Designing a minibinder for a Leviviricetes coat protein

The target is a coat protein from the Leviviricetes, a class of RNA viruses that infect bacteria. The binding site spans several of its beta strands and neighboring loops.

Target sequence: MSLAASLTLKNEAASNRTFVETIVQPNGRTRLDSATSLQTPTKLVISHSTSGTGDGLVDRHLIQATRVELDSNGVPFTTIVNLTIAVPRKSTSNTTVYDLVSFIKDLIDTGGVKSADLDAILLGQS

Starting binder, 88 residues: SNTYSVEEPVTLTFVYDGKTYTNEMTILLVFPAKELKDTKNPFLEQDVELDGETFKLSLSLKDGNVIVTIRDKDGKVLATKALKPKKN

Predicted complex (target, then binder):
């Protein structure tokens, strides 16, 4: 079973955005937010790779959201948010990944909206 | 409606550092006719991993075509292909 060709995700304002597959590859898909233009796209990449050999094999997964915007002079600039998951193939359960993702989610999201801690991080706090 | 589309399997084969790589993909794109104009920068860009090596894949518009480009880590073009959009 694979992810759906189109993913409907809520933005911070709780509005639906549909990310439609645009580049389909054996190891990943790039989806484009259908509400955005080619000049200022919002995209979602989900891709996979494997590194190492034998007992040291690691499966890597990238979930990347990217948005291109124009400044007041029409010059493009890009914001990127990544979640990278590296899982040793020797791992016997996905529970560790669930825990680690849960900690990140709890840090950055309060009830489906940005958290005060995310605001603090964007101000350079740690 | 006033749109263009590309729905096309694309295979790019190229040589990098003495080794041959093959990138297989399907391009699925629909966009308004008003957006069919040359782009200064790629409108989509991402890494692609082939046989343990990482390359840059990009899509841009030039002279009425969607241009698929693969570059190495230094930005050198390794492969390119022009895809002709179909008017819907």

The binder's second strand pairs with the target through backbone hydrogen bonds, from binder Thr26 to target Val24 and from binder Leu28 to target Thr22. Nonpolar binder side chains gather around target Ile23 and Leu38. All structures and outcomes here come from computation, not from laboratory measurement.

Each round makes substitutions in the baseline, the best binder so far. Residues belong to the binder unless marked as the target's.

1. Gln46, in the third strand, hydrogen-bonds to target Gln25 and Thr30. What does shortening Gln46 to Asn do? Result: Computed binding goes up, and Asn46 enters the baseline. It bonds to target Thr30 and Lys43, while Leu44 leaves target Thr22. The shorter amide probably fits this polar spot better.

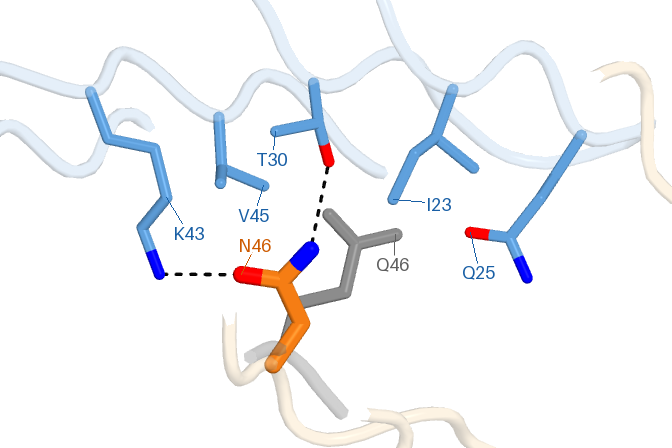
Gln46 to Asn, with the old side chain gray, the new one orange, and target residues including Gln25, Thr30 and Lys43 blue. Each close-up shows one of several predicted models, with close polar atoms joined by dashes; the description keeps to bonds found in a majority of the models.

2. Loop residue Glu35 rests against target Ser37 and hydrogen-bonds to the backbone of target Leu38. How does Glu35 to Asn fare? Result: The calculation strongly disfavors it. Asn35 only grazes target Leu38, apparently too short to hold the loop in place as glutamate does in this baseline.

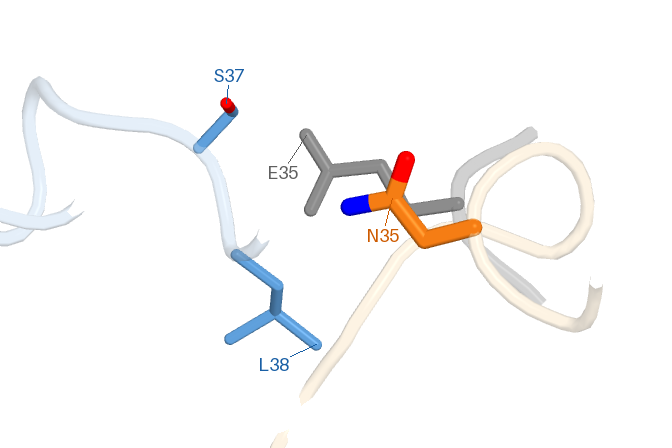
Glu35 to Asn beside target Ser37 and Leu38.

3. Ile27 lies against target Ile23, and Asn46 bonds to target Thr30 and Lys43. What follows from Ile27 to Gly with Asn46 to Arg? Result: Computed binding drops sharply, and no reliable bound arrangement emerges. Glycine may loosen the pairing strand and arginine may crowd its site, but their effects cannot be separated.

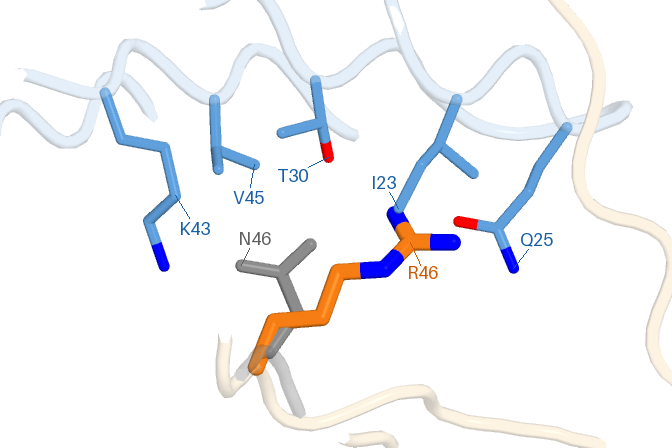
Asn46 to Arg, overlaid on the earlier design's pose, near target Gln25, Thr30 and Lys43.

4. Leu29, in the second strand, contacts target Thr22. What happens on trimming Leu29 to Ala? Result: This is predicted to impair binding severely. Alanine hardly reaches target Thr22, and although Leu44 regains contact there, the lost nonpolar bulk seems to matter more.

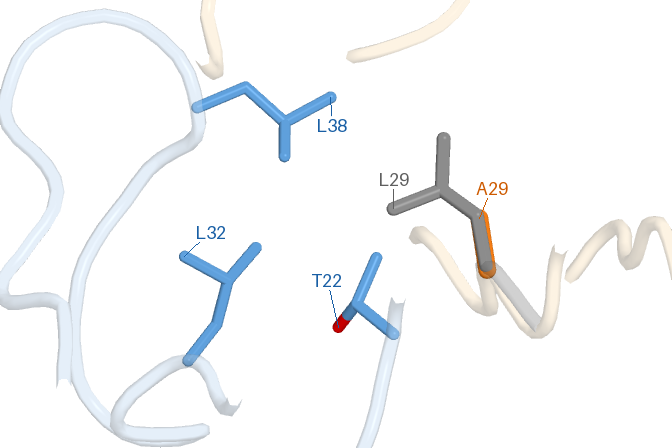
Leu29 to Ala with target Thr22, Leu32 and Leu38.

5. Glu24 skims target Gln25 and Pro26, Phe31 and Phe43 contact target Leu38, and the Glu45 backbone bonds to target Lys43. What of Glu24 to Asp, Phe31 to Tyr, Phe43 to Val and Glu45 to Ile together? Result: Computed binding goes down. Asp24, Tyr31 and Ile45 roughly preserve the old contacts, but Val43 scarcely meets the target, and Leu44 shifts from target Ile23, Thr30 and Leu32 to target Pro41. Looser loop packing is one possible cause.

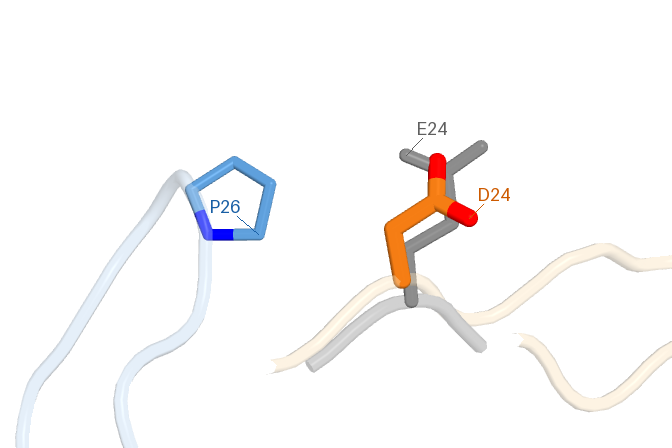
Glu24 to Asp beside target Pro26.

6. In the fourth strand, Leu59 contacts target Ile23 and Leu61 just brushes target Leu38. How do Leu59 to His and Leu61 to Phe fare? Result: The pair is predicted to improve binding, and both are carried forward. His59 stays on target Ile23, Phe61 and Leu44 settle against target Leu38, and Asn41 reaches target Pro76. The new packing may outweigh the loss of Glu35's hold on the target loop and of Leu44's contact with target Thr30.

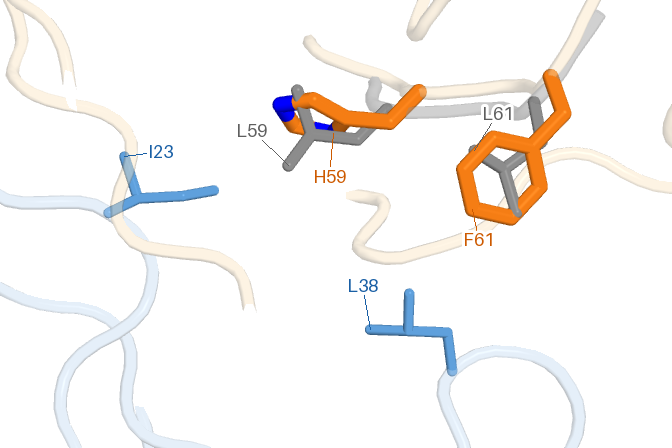
Leu59 to His and Leu61 to Phe with target Ile23 and Leu38.

7. Phe61 now sits against target Leu38. What does adding a hydroxyl, Phe61 to Tyr, do? Result: Computed binding is about the same, so Phe61 stays. Tyr61 makes only glancing contact, perhaps offset by Leu29 meeting target Leu38 and Phe43 meeting target Gln39.

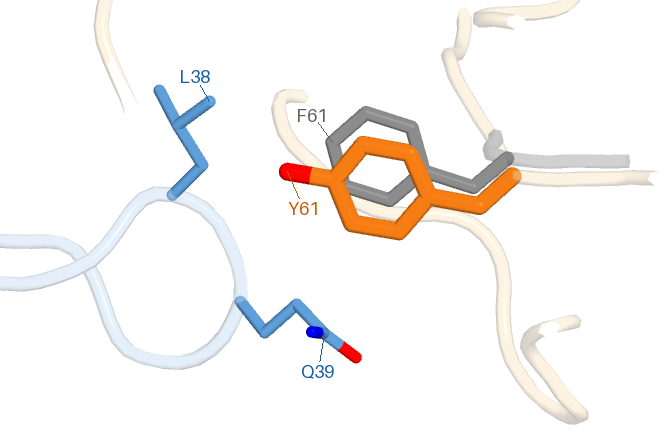
Phe61 to Tyr near target Leu38 and Gln39.

8. Asn46 bridges target Thr30 and Lys43. What is the effect of Asn46 to Trp? Result: It is heavily disfavored by the calculation. Tryptophan spreads over target Ile23, Gln25, Gly28 and Val45 and bonds to target Gln25, but gives up asparagine's hydrogen bonds. A precise polar fit appears to count for more here than broad contact.

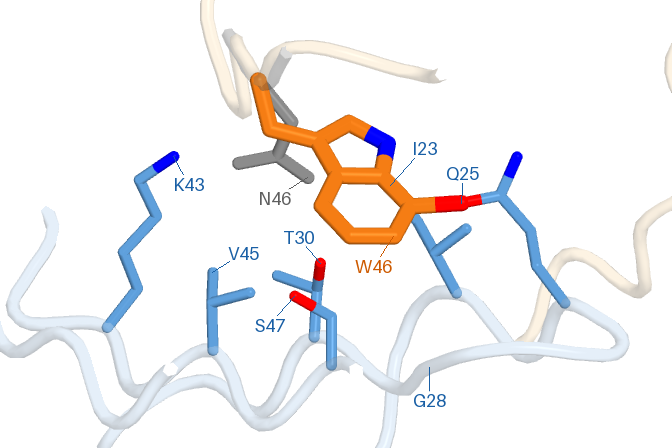
Asn46 to Trp among target Ile23, Gln25, Thr30, Lys43 and Val45.

9. Thr26 pairs with target Val24, while Leu29, Asn41 and His59 touch target Thr22, Pro76 and Ile23, respectively. What comes of Thr26 to Trp, Leu29 to Asn, Asn41 to Phe and His59 to Leu? Result: Computed binding falls steeply. Trp26, Phe41 and Leu59 keep their partners, but Asn29 turns toward target Val20 and Glu21, and Leu44 leaves target Leu38. Losing nonpolar bulk at position 29 is a plausible contributor, as in round 4.

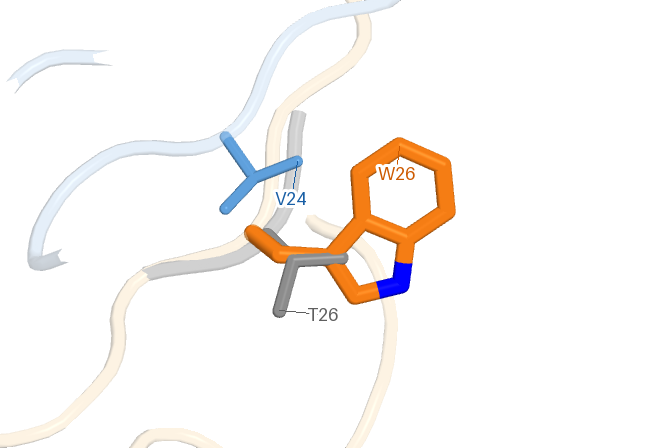
Thr26 to Trp beside target Val24.

10. Thr26 pairs with target Val24, and loop residue Leu44 contacts target Leu38 and Lys43. How does Thr26 to Trp with Leu44 to Glu fare? Result: Together they are predicted to diminish binding greatly. Trp26 keeps the backbone bond and leans on target Val24, while Glu44 retains target Lys43 but loses target Leu38. A charge in this largely nonpolar spot may be costly, though the pair leaves the cause open.

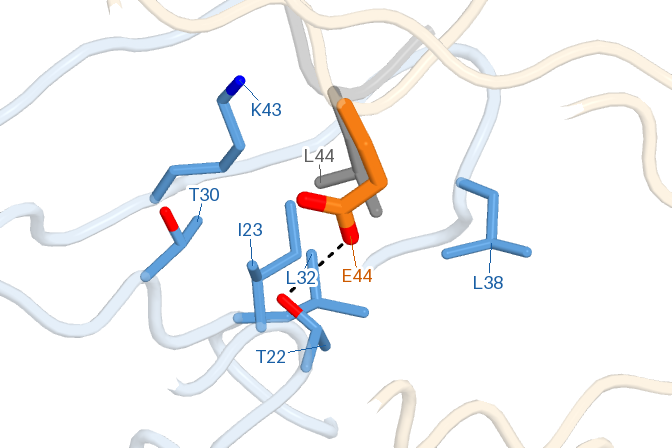
Leu44 to Glu with target Ile23, Leu38 and Lys43.

11. Loop residue Thr39 has no lasting contact with the target. What does Thr39 to Ser do? Result: Computed binding holds about level, and Thr39 remains. Serine also stays clear of the target, so the missing methyl group probably matters little.

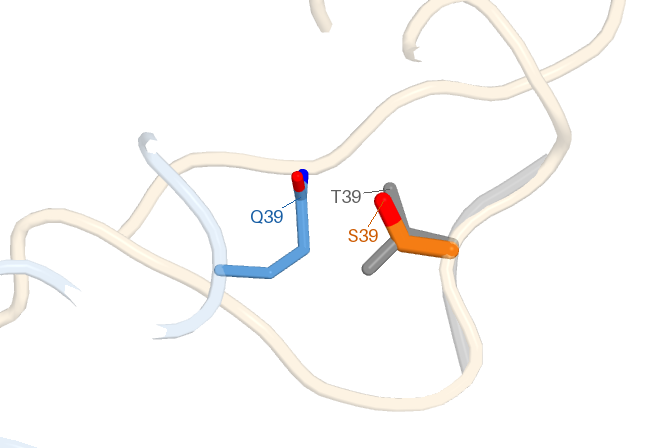
Thr39 to Ser near target Gln39.

12. Leu28 lies on target Glu21 and Thr22, while Glu35 now only skims target Ser37 and Leu38. What about Leu28 to Phe with Glu35 to Lys? Result: The calculation disfavors the pair. Phe28 extends to target Val24 and Lys35 bonds to target Gln39. However, Leu29, Asn41 and Leu44 lose packing against target Thr22, Pro76 and Leu38, respectively, which may cancel more than is gained.

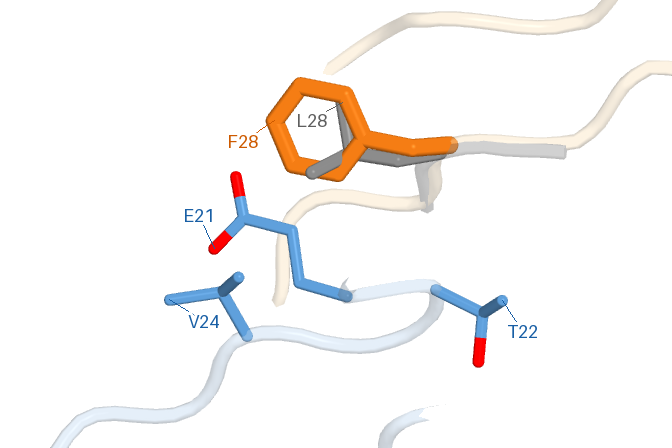
Leu28 to Phe with target Glu21, Thr22 and Val24.

13. Glu24 lightly touches target Val24, Gln25 and Pro26, and Asn46 bonds to target Thr30 and Lys43. What follows from Glu24 to Ala with Asn46 to Thr? Result: Computed binding declines. Ala24 remains peripheral, and Thr46 makes neither of asparagine's bonds, which is the likelier explanation.

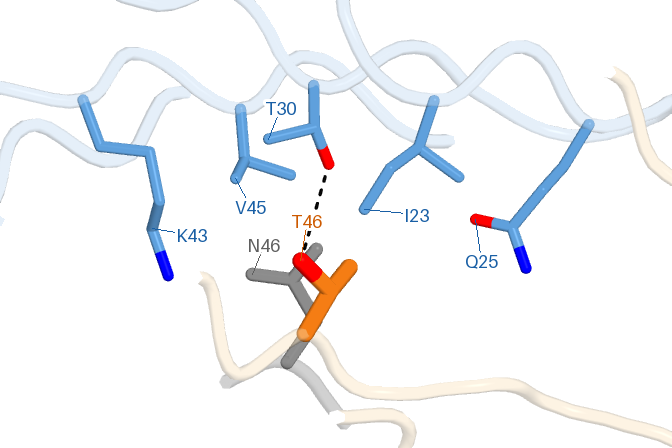
Asn46 to Thr near target Ile23, Thr30 and Lys43.

14. Phe61 contacts target Leu38. How does a flexible side chain, Phe61 to Met, compare? Result: Predicted binding is essentially unchanged, and the baseline keeps Phe61. Met61 makes no consistent contact and Leu44 leaves target Leu38, but Glu35 packs and bonds there, possibly compensating.

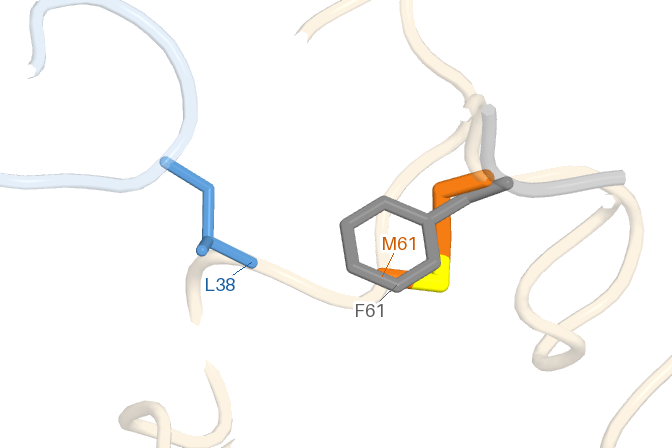
Phe61 to Met beside target Leu38.

15. Ile27 touches target Ile23, and Leu44 touches target Leu38 and Lys43. What do Ile27 to Arg and Leu44 to Tyr do? Result: They are predicted to impair binding severely, and the binder cannot be placed with confidence. Round 3 also replaces Ile27 and ends this way, suggesting that this nonpolar residue matters, although neither round changes it alone.

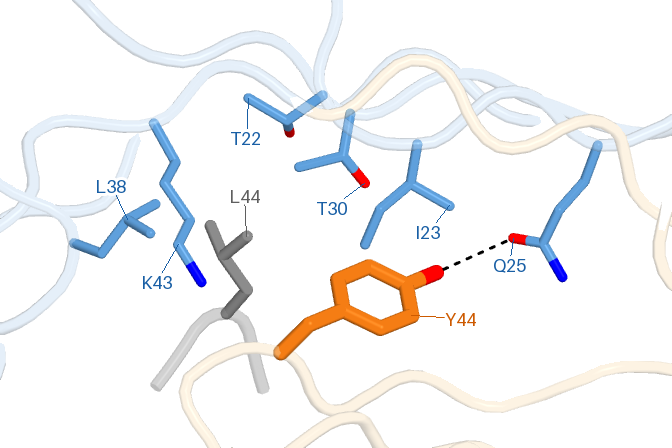
Leu44 to Tyr with target Ile23, Leu38 and Lys43.

16. Leu28 contacts target Glu21 and Thr22, Leu29 meets target Thr22, Glu35 skims target Ser37 and Leu38, and His59 rests on target Ile23. What of Leu28 to Gln, Leu29 to Gln, Glu35 to Ile and His59 to Tyr? Result: Computed binding goes far down. Gln29 stays on target Thr22 and Ile35 packs against target Leu38, but Gln28 keeps only its backbone bond, Tyr59 hardly meets target Ile23, and Asn46 loses its bond to target Thr30. Several of these losses may add up.

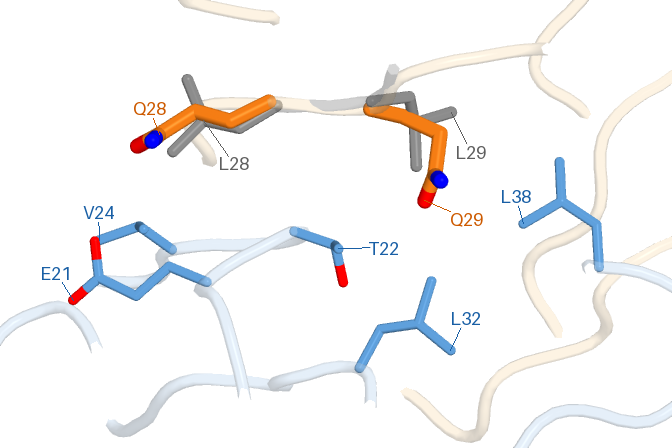
Leu28 to Gln and Leu29 to Gln near target Glu21, Thr22 and Leu38.

17. Leu44 lies against target Leu38 and Lys43. What does Leu44 to Glu do by itself? Result: The calculation strongly disfavors it. Glu44 forms a salt bridge with target Lys43 and touches target Ile23, yet the Glu45 backbone and Asn46 both lose their bonds to that lysine. The ion pair probably cannot repay the cost of burying a charge and disturbing its neighbors. This substitution could account for round 10 without any harm from Trp26.

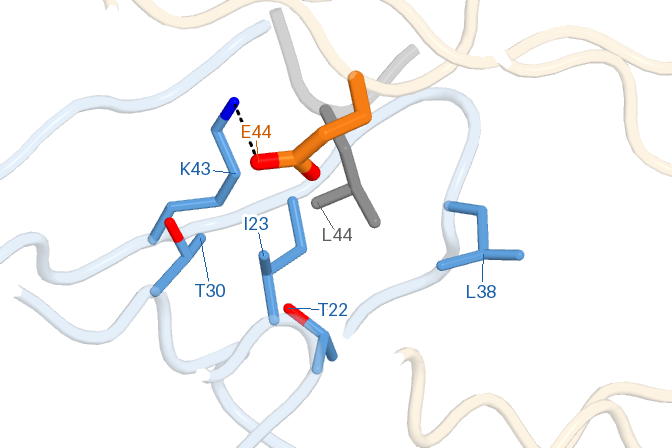
Leu44 to Glu among target Ile23, Thr30, Leu38 and Lys43.

18. Leu28 covers target Glu21 and Thr22. How does Leu28 to Tyr fare? Result: Computed binding scarcely moves, and Leu28 stays. Tyrosine preserves those contacts and the backbone bond while adding target Val24, so the position seems to accept a ring without profiting from it.

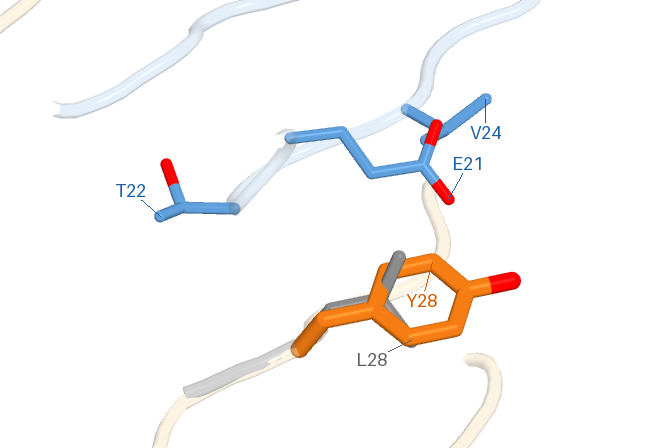
Leu28 to Tyr with target Glu21, Thr22 and Val24.

19. Glu24 brushes target Val24 through Pro26, Leu29 contacts target Thr22, Asn41 touches target Pro76, and Thr54 has no stable target partner. What comes of Glu24 to Lys, Leu29 to Met, Asn41 to Tyr and Thr54 to Ile? Result: The set is predicted to boost binding and joins the baseline. Met29 lies on target Leu38, which Phe61 releases, and Tyr41 covers target Val75 and Pro76. Phe43 gains target Gln39, Leu44 gains target Pro41, and the Leu28 backbone bonds further to target Thr22. Lys24 stays marginal and Ile54 stays clear, making Met29 and Tyr41 the likelier contributors, though neither is tested alone.

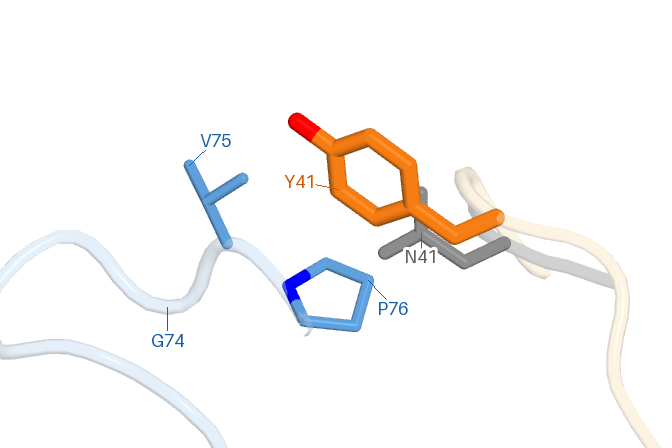
Asn41 to Tyr beside target Gly74, Val75 and Pro76.

The design from round 19 is the best overall, with a confidently modelled interface and computed binding far above the start. It carries Glu24 to Lys, Leu29 to Met, Asn41 to Tyr, Gln46 to Asn, Thr54 to Ile, Leu59 to His and Leu61 to Phe.

Final binder: SNTYSVEEPVTLTFVYDGKTYTNKMTILMVFPAKELKDTKYPFLENDVELDGEIFKLSHSFKDGNVIVTIRDKDGKVLATKALKPKKN

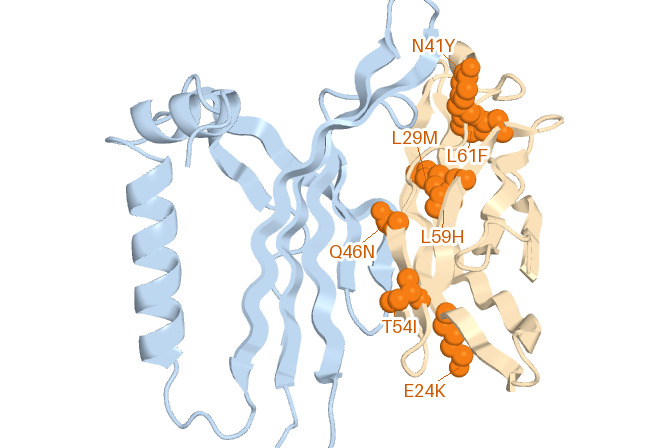
The whole final complex, with the target pale blue, the binder pale orange, and side chains that differ from the start as orange spheres.

The predictions favor a binder that pairs its backbone at positions 26 and 28 with target Val24 and Thr22, then covers the exposed nonpolar residues nearby. Met25, Ile27, Leu57 and His59 surround target Ile23, while Met29, Phe31 and Phe43 surround target Leu38, and Leu44 spans both patches. The calculations prefer a sizeable nonpolar side chain at 29, leucine at 44, and the short amide of asparagine at 46, bonded to target Thr30 and Lys43. Tyrosine at 41, over target Val75 and Pro76, may help, and positions 28, 39 and 61 allow some variation.

The predictions argue against alanine at 29, glutamate at 44, tryptophan at 46, and shortening Glu35 to Asn while it holds the target loop. Combined substitutions also cast doubt on polar residues at 29 and on glycine or arginine at 27. A new contact, even a salt bridge, is best judged by what it displaces.